# Side chain by side chain: a minibinder against a Panacea domain protein

The starting design is a 78-residue minibinder that sets three helices against its target, a Panacea domain-containing protein from Collinsella.

Target sequence: MVKSFDVAYAFIICHGDLALTNLKLNKLVYFAQVESLRQRGVELFDDTVEAWEYGPVEPAVYHEFKRFGKSVIRDCGRGAQLTDEEMQVVDYVARSYGTMTAFDLVSLSHRDGGAWSRVFDPHADRIISSKDIIDSVDFKGIGGVSGTFEAGMRGVMRAIPNALKMLENS

Starting design: MTEEDFKIAFNIYKKVYKKQKKELLDMKAKGEEVTIREFNYVHDRLFQEEVFKVKLPFKYIDMVMKLIFEKVKKEVLG

A model of the two together, with the target as the first chain:
């Protein structure tokens, strides 16, 4: 079992074409844990994930890469090598989740019945356990039940009916 | 949404939409390929430059982001 930052380095080194920021990387690391539990029945890493305002965060990964600010993470170090089975999870997440924007990944993590949504407390950095993930809609895979991009657009149109017209006229 | 929140969201929209559209169209004019991954990177970078400067509820940030993304995608990629 590798550390969370080894998984983060695997994304950066092997999927650098995704142009990973700290925000996007942290979401992919979270969804890699989710997909490991779903596909393999075991955790990918044993580090603790927390529910922060902008979705699930592994604090060690966040602090490791915060020096890049909002920029693409480049020319960083390296982590321990993943096994072929561990790397297959990383590759799956890069292909399936990595095509989404960082903010779309945040929105996905905030979906109804998701692990983050069930745990989040604006006054505390609550832990998202593997049990929280297994008991959540996140464990059903990337497929949209709620909180999808299209569902998000419908929510926007209902909340601010003329939003598109107002933005287009700017 | 408060009027103040809307004004903040509108200002983010104006800045990010204009810069993102220009940057991507300049790439196309040079003959560079604009993949969905490059589109997403430009979107994330420019949007993050503005969003973390303000205090705006995430639901309004999400609204602005999705409106910009769909508008620019349609105008640049067809």
């Amino acid at each position: 079992m590798v550390k969370s930052f080894d998984v983060a380095y695997a994304f950066i080194i092997c999927h650098g074409d995704l142009a990973l920021t700290n925000l996007k990387l942290n979401k992919l690391v979270y969804f890699a844990q989710v997909e490991s539990l779903r596909q393999r029945g075991v955790e990918l890493f044993d580090d603790t994930v927390e529910a922060w305002e902008y979705g699930p965060v592994e604090p060690a990964v966040y602090h490791e890469f915060k020096r890049f600010g909002k920029s693409v993470i480049r020319d960083c170090g390296r982590g321990a090598q993943l096994t072929d089975e561990e790397m297959q999870v990383v590759d799956y997440v890069a292909r399936s989740y990595g095509t989404m924007t960082a903010f779309d990944l945040v929105s996905l993590s905030h979906r109804d019945g998701g692990a983050w949504s069930r745990v989040f407390d604006p006054h505390a950095d609550r832990i998202i356990s593997s049990k929280d993930i297994i008991d959540s809609v996140d464990f059903k895979g990337i497929g949209g039940v709620s909180g999808t991009f299209e569902a998000g657009m419908r929510g926007v149109m209902r909340a601010i009916p003329n939003a598109l017209k107002m933005l287009e006229n700017s | 949404m408060t009027e103040e929140d809307f004004k903040i969201a509108f200002n983010i929209y104006k800045k990010v939409y204009k810069k993102q559209k220009k940057e991507l169209l300049d790439m196309k004019a040079k003959g560079e390929e604009v993949t969905i991954r490059e589109f997403n990177y430009v979107h994330d970078r420019l949007f993050q430059e503005e969003v973390f400067k303000v205090k705006l509820p995430f639901k309004y940030i999400d609204m602005v982001m999705k409106l910009i993304f769909e508008k620019v995608k349609k105008e640049v990629l067809g």

The binder's helix 1 lies near the target's C-terminus, against M166, L167 and S170. Helix 2 reaches from target D17 and L18, across the stretch from T99 to F103, to Y54. Helix 3 covers the target helix carrying F103 to H110, along with a largely hydrophobic surface that includes F149, M153 and V156.

The structures here are predictions, and the effect of each change is judged from a computed assessment of the interface, with nothing measured. Each trial alters the best design so far, called the template, and is compared with it.

## Helix 3 around target F149

Trial 1 makes K66M, and the modelled interaction gets weaker. In the template, this helix 3 lysine forms a salt bridge with target D104, hydrogen bonds to S107 and rests against F149, G152 and M153. Methionine keeps a long, flexible chain but lacks the charged tip, which suggests that the tip matters. The variant cannot be placed reliably on the target, so its own contacts are unknown. K66 stays.

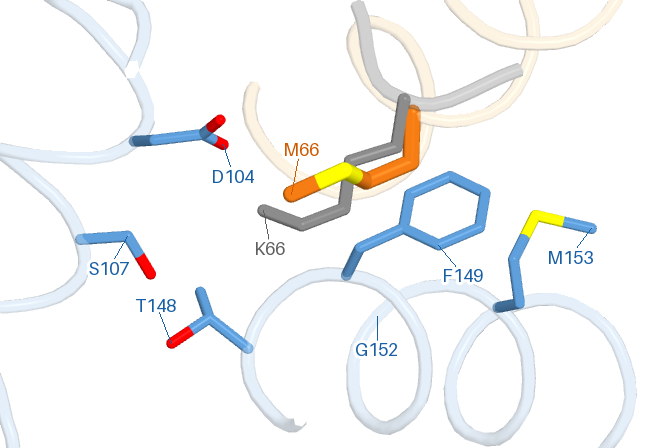
K66M beside target D104, S107, F149 and M153, with the old side chain in gray, the new one in orange and target residues in blue. Throughout, dashed lines are the polar contacts of just the one model drawn; the description keeps to bonds found in a majority of the models.

Trial 2, E70S, leaves predicted binding about the same. The glutamate leans on target F149, while the shorter serine finds no consistent partner. Elsewhere, binder F6 picks up target A163. The glutamate's contact appears dispensable, but with no advantage to serine, the template is kept.

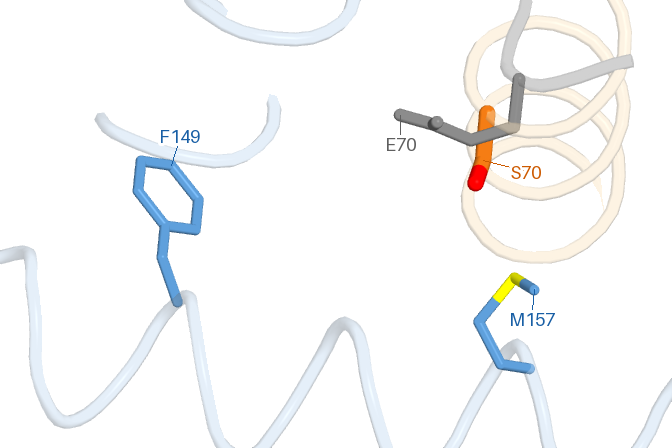
E70S, shown with target F149 and M157.

## Helix 2 along target D17 and T99 to F103

In trial 3, D44N is predicted to diminish binding. Binder D44 sits against target T101 and A102 and hydrogen bonds to the backbone of A102. Asparagine is nearly the same size but neutral, and it leaves the binder's position uncertain. A charged carboxylate is generally a better partner for a backbone NH than an amide is, which may explain the difference. The change is dropped.

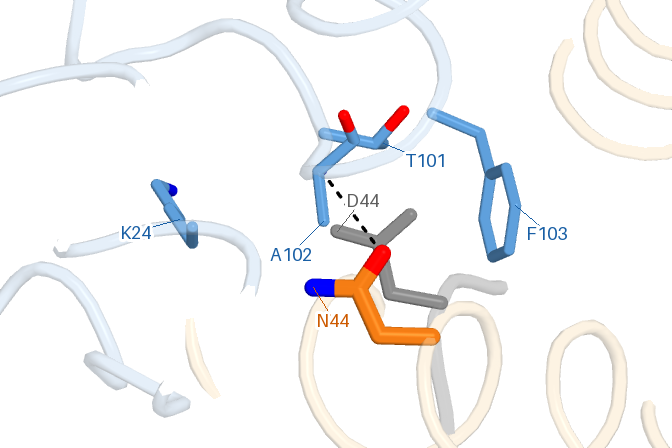
D44N next to target T101, A102 and F103.

Trial 4 tests R37H and gives a large predicted gain. The arginine touches target D17 and L18, forming a salt bridge with D17. Histidine gives up that bridge, keeps both neighbors and also meets target T99. Farther along, binder Y41 adds target T21 and S71, and binder E49 reaches target K70, while binder F52 and I61 lose K70 and F103 respectively.

A compact ring may fit this spot better than a long, flexible arginine, letting the helix settle. Exposed salt bridges are often worth little because water competes for both charges. H37 becomes part of the template.

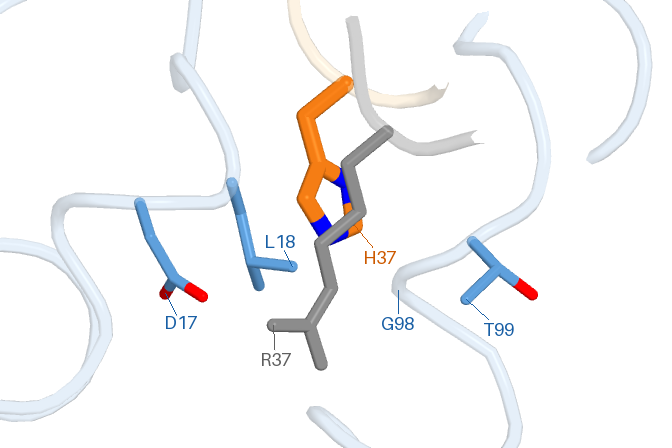
R37H among target D17, L18, G98 and T99.

With D44L in trial 5, the modelled interaction gets much weaker. Leucine branches much as aspartate does, but its side chain cannot hydrogen bond to the backbone of target A102. No dependable arrangement of the complex emerges. A likely cost is covering a polar backbone group without giving it a partner, and the template keeps D44.

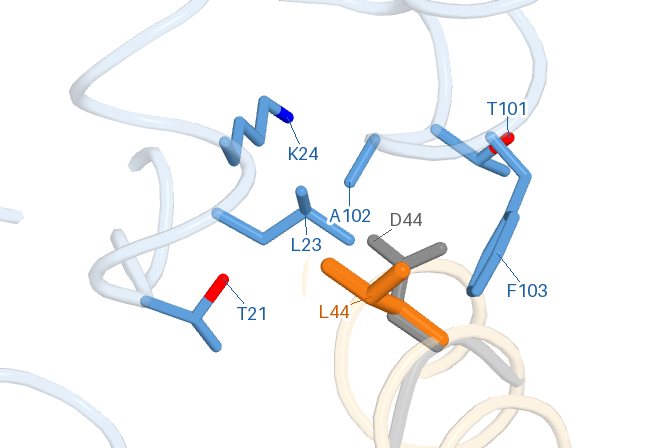
D44L laid onto the earlier design's pose, near target K24, T101, A102 and F103.

Trial 6, D44M, also brings a large predicted loss. Methionine is unbranched and could adapt more readily to the space beside target T101 and A102, yet the binder's placement is again unresolved. That points to the missing carboxylate more than to an awkward shape. Methionine is set aside.

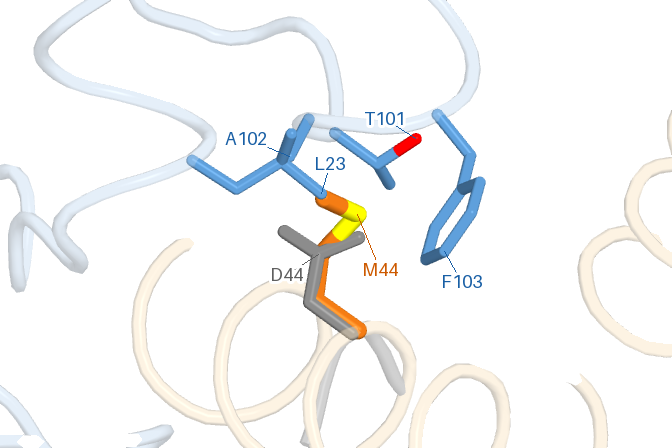
D44M overlaid on the earlier design's pose, with target L23, T101, A102 and F103.

Trial 7 introduces Q48D, which is predicted to diminish binding sharply. In the current template, Q48 lies against target L23, K70 and F103. Aspartate gains a salt bridge with K70 and still touches F103, but no longer reaches L23. Binder E49, I61 and E70 also lose their respective contacts with target K70, Y54 and F149. The new charge pair seems a poor trade for glutamine's reach and the surrounding fit, so Q48 remains.

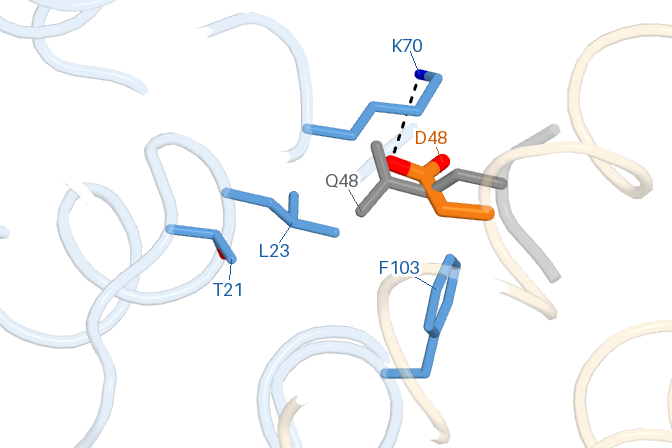
Q48D with target L23, K70 and F103.

N40Y, in trial 8, produces a predicted loss. Binder N40 hydrogen bonds to the backbone of target T99 and touches T101. Tyrosine lies against M100 and T101 without that bond. Some contacts appear elsewhere, but binder H37 loses target T99, binder Y41 loses A19 and binder I61 loses Y54. The bulky ring may both remove a useful hydrogen bond and displace its neighbors. N40 is retained.

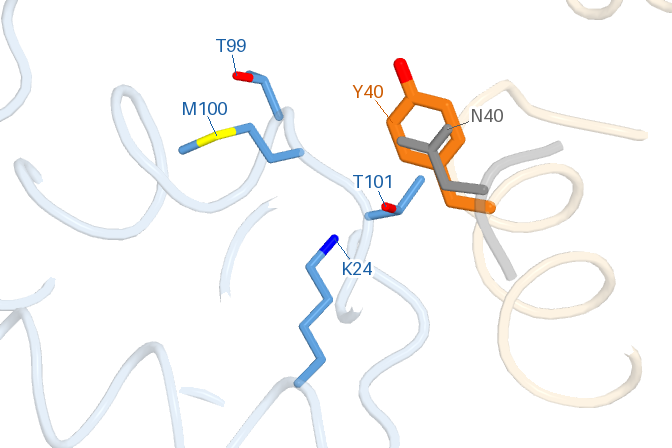
N40Y beside target T99, M100 and T101.

## Helices 2 and 3 around target F103

Trial 9 makes F58E, and the modelled interaction becomes far weaker. Binder F58, early in helix 3, nestles among target Y54, V106, S107 and H110. Glutamate hydrogen bonds to H110 but leaves the rest of that patch. A distant new salt bridge, from binder K71 to target E168, does not make up the difference. The patch appears to need a broad ring more than a polar bond, and the change is discarded.

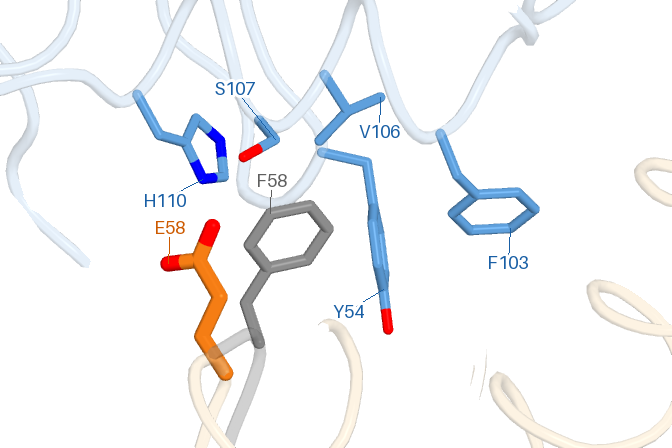
F58E amid target Y54, V106, S107 and H110.

For trial 10, Q48R, the result is a large predicted loss. Arginine keeps the glutamine's contacts with target K70 and F103 but misses L23, and it brings a positive charge near that lysine. Repulsion cannot be the whole story at this position, since the negative aspartate also fares badly. Both replacements lose L23, suggesting that a neutral side chain of glutamine's size fits better. The template is unchanged.

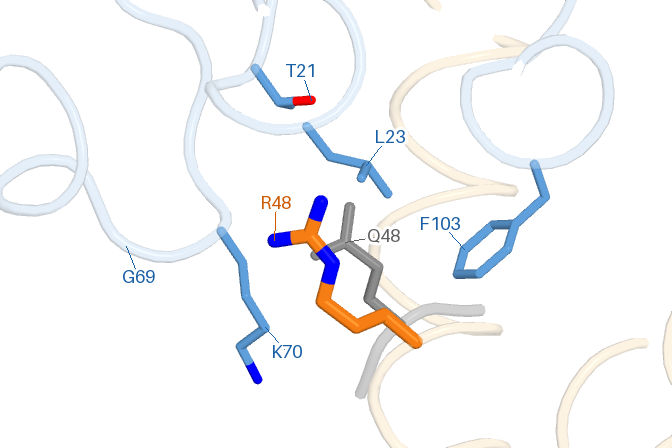
Q48R near target L23, K70 and F103.

Trial 11 tries F58Y, and the modelled interaction holds about steady. Tyrosine preserves the ring's contacts with target Y54, V106, S107 and H110, and adds hydrogen bonds to S107 and the backbone of F103. Those bonds may only repay the cost of taking the hydroxyl out of water. F58 stays in the template.

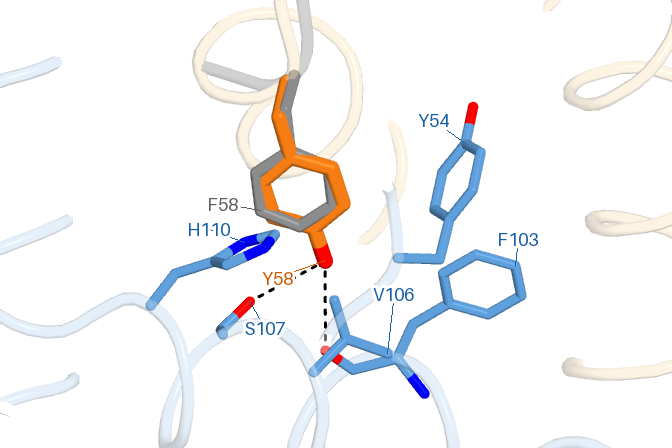
F58Y surrounded by target Y54, F103, V106, S107 and H110.

F58W in trial 12 likewise yields no clear predicted gain or loss. Tryptophan covers the same target residues as phenylalanine and extends to F103. Taken with the tyrosine and glutamate variants, this suggests a site that favors an aromatic ring and is tolerant about which one. Tryptophan is not carried forward.

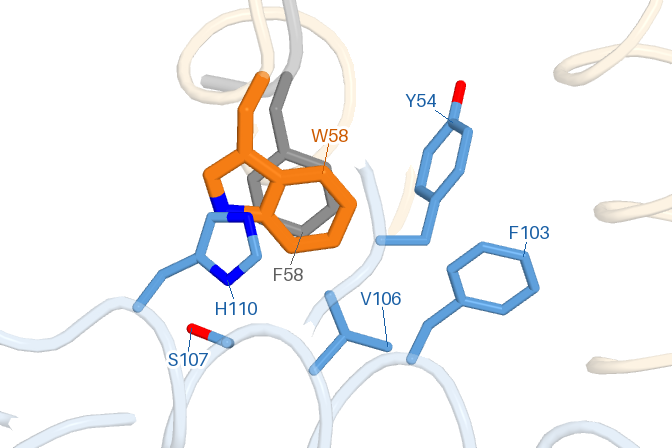
F58W with target Y54, F103, V106, S107 and H110.

Trial 13 repeats D44N, now on the template containing H37, and the predicted loss is large. The aspartate's hydrogen bond to the backbone of target A102 is again at stake, and the variant again has no trustworthy placement. The improvement at binder position 37 apparently does nothing to relax the need for a carboxylate here. D44 is kept.

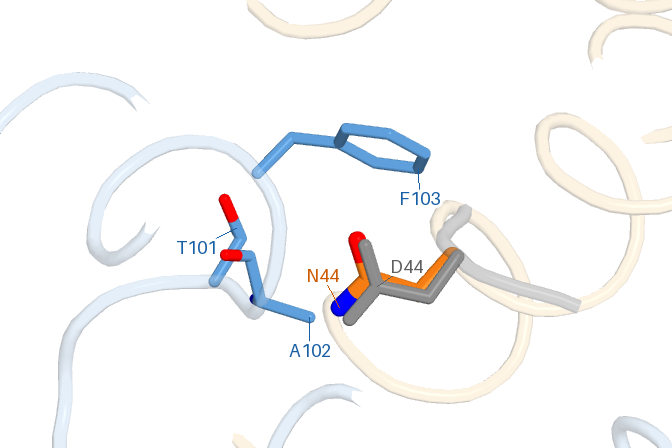
D44N alongside target T101, A102 and F103.

## Helix 1 at the target's C-terminus

In trial 14, F10R is predicted to boost binding. The phenylalanine rests against target L167 and S170. Arginine leaves L167 and hydrogen bonds to both the side chain and the backbone of S170. Its neighbors engage further too: binder F6 reaches target L167, and binder Y13 touches L164 and hydrogen bonds to E168. A long hydrogen bond donor seems well suited to this polar end of the target, with nearby rings covering the leucines. R10 joins the template.

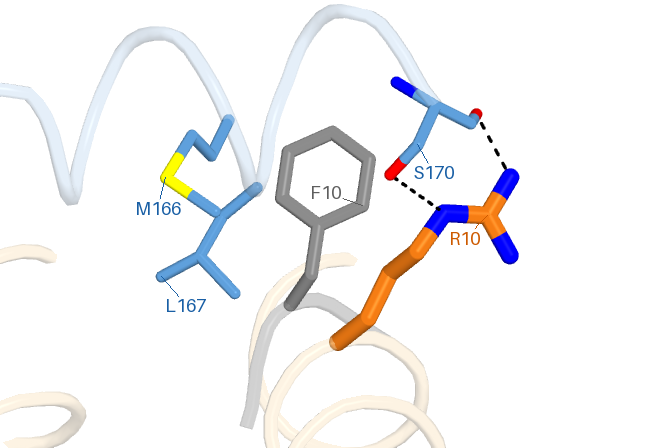
F10R beside target M166, L167 and S170.

Trial 15 follows with R10M, and the modelled interaction gets weaker. Methionine touches target L167, as phenylalanine did, but gives up the bonds to S170. Binder F6 loses L167, and binder Y13 parts from E168. Both hydrophobic residues tried here trail arginine, supporting the idea that its polar tip matters beyond its length. R10 remains.

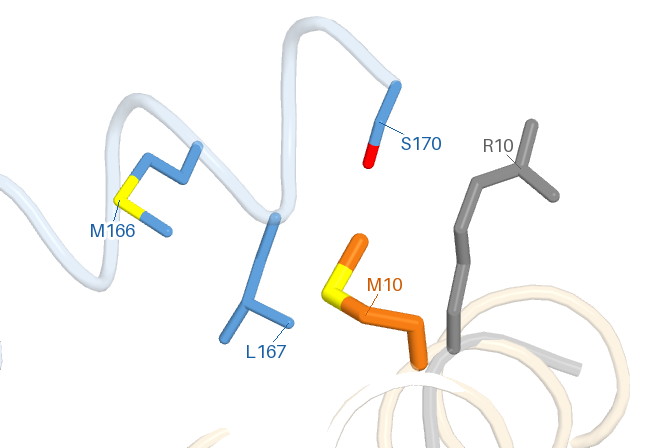
R10M with target M166, L167 and S170.

## The middle of helix 3

Trial 16, M65S, gives a predicted gain. The methionine presses against target F103 and D104, whereas serine only grazes F103. Meanwhile binder I61 regains target F103, binder R10 adds L167, and binder Y41 forms a hydrogen bond to the backbone of V72. Serine's own contacts do not explain the gain, but removing bulk may let the rest of the binder seat better. S65 enters the template.

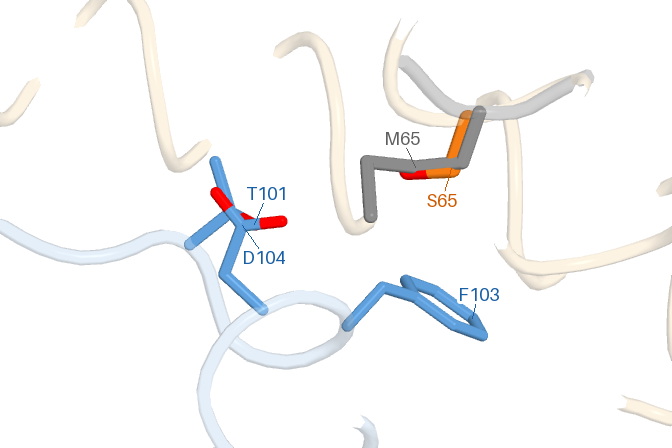
M65S near target T101, F103 and D104.

With M63W in trial 17, predicted binding is essentially unchanged. Binder M63 meets target V156, I160 and A163, and tryptophan keeps V156 and I160 while losing A163. This hydrophobic surface seems to accept a larger side chain without rewarding it, so M63 stays.

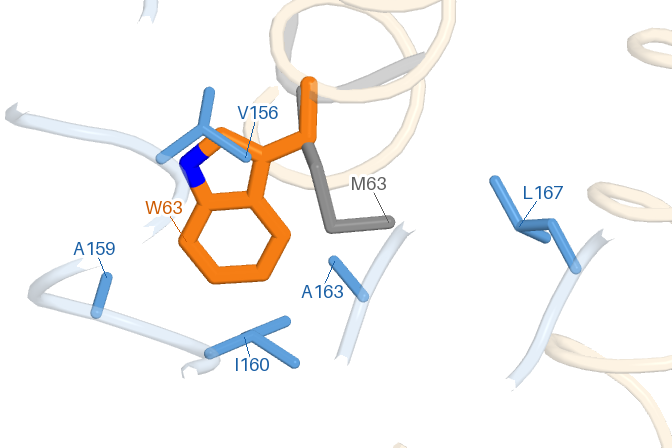
M63W among target V156, I160 and A163.

## The interface as a whole

The best design of the series is F10R+R37H+M65S, whose modelled interaction is far stronger than the starting design's and whose interface is predicted with confidence.

Final design: MTEEDFKIARNIYKKVYKKQKKELLDMKAKGEEVTIHEFNYVHDRLFQEEVFKVKLPFKYIDMVSKLIFEKVKKEVLG

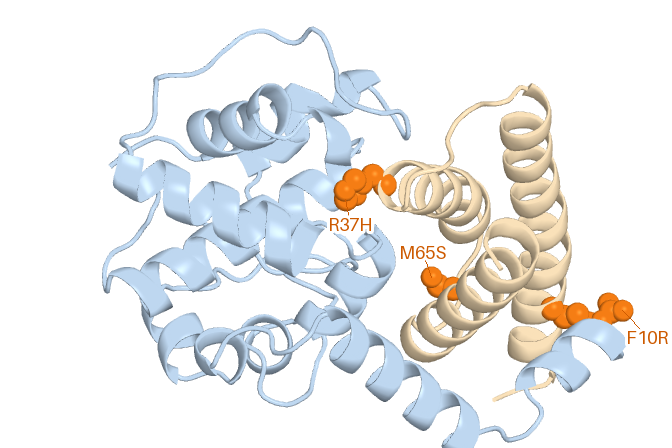
The whole final complex, with the target in pale blue, the binder in pale orange and the side chains changed by F10R+R37H+M65S as orange spheres.

The predictions favor a binder anchored around the target's T99 to H110 stretch. On helix 2, that means aspartate at 44 to meet the backbone of target A102, asparagine at 40 for the backbone of T99, and neutral glutamine at 48 beside K70 and F103. On helix 3, it means an aromatic ring at 58 against target Y54, V106 and H110, and lysine at 66 to pair with D104 while lying along F149 and M153.

Around those anchors, the predictions prefer histidine to arginine at binder position 37, arginine to a hydrophobic residue at 10, and a small serine to methionine at 65. Positions 63 and 70 each tolerate the one replacement tried.

The changes to avoid, by these predictions, are removing the charge at binder position 44 or 66, adding one at 48, swapping the ring at 58 for an acid, and putting a bulky ring at 40. On this target, an extra salt bridge or hydrogen bond is no guarantee of stronger predicted binding, and it appears to help only when the neighboring side chains keep their fit.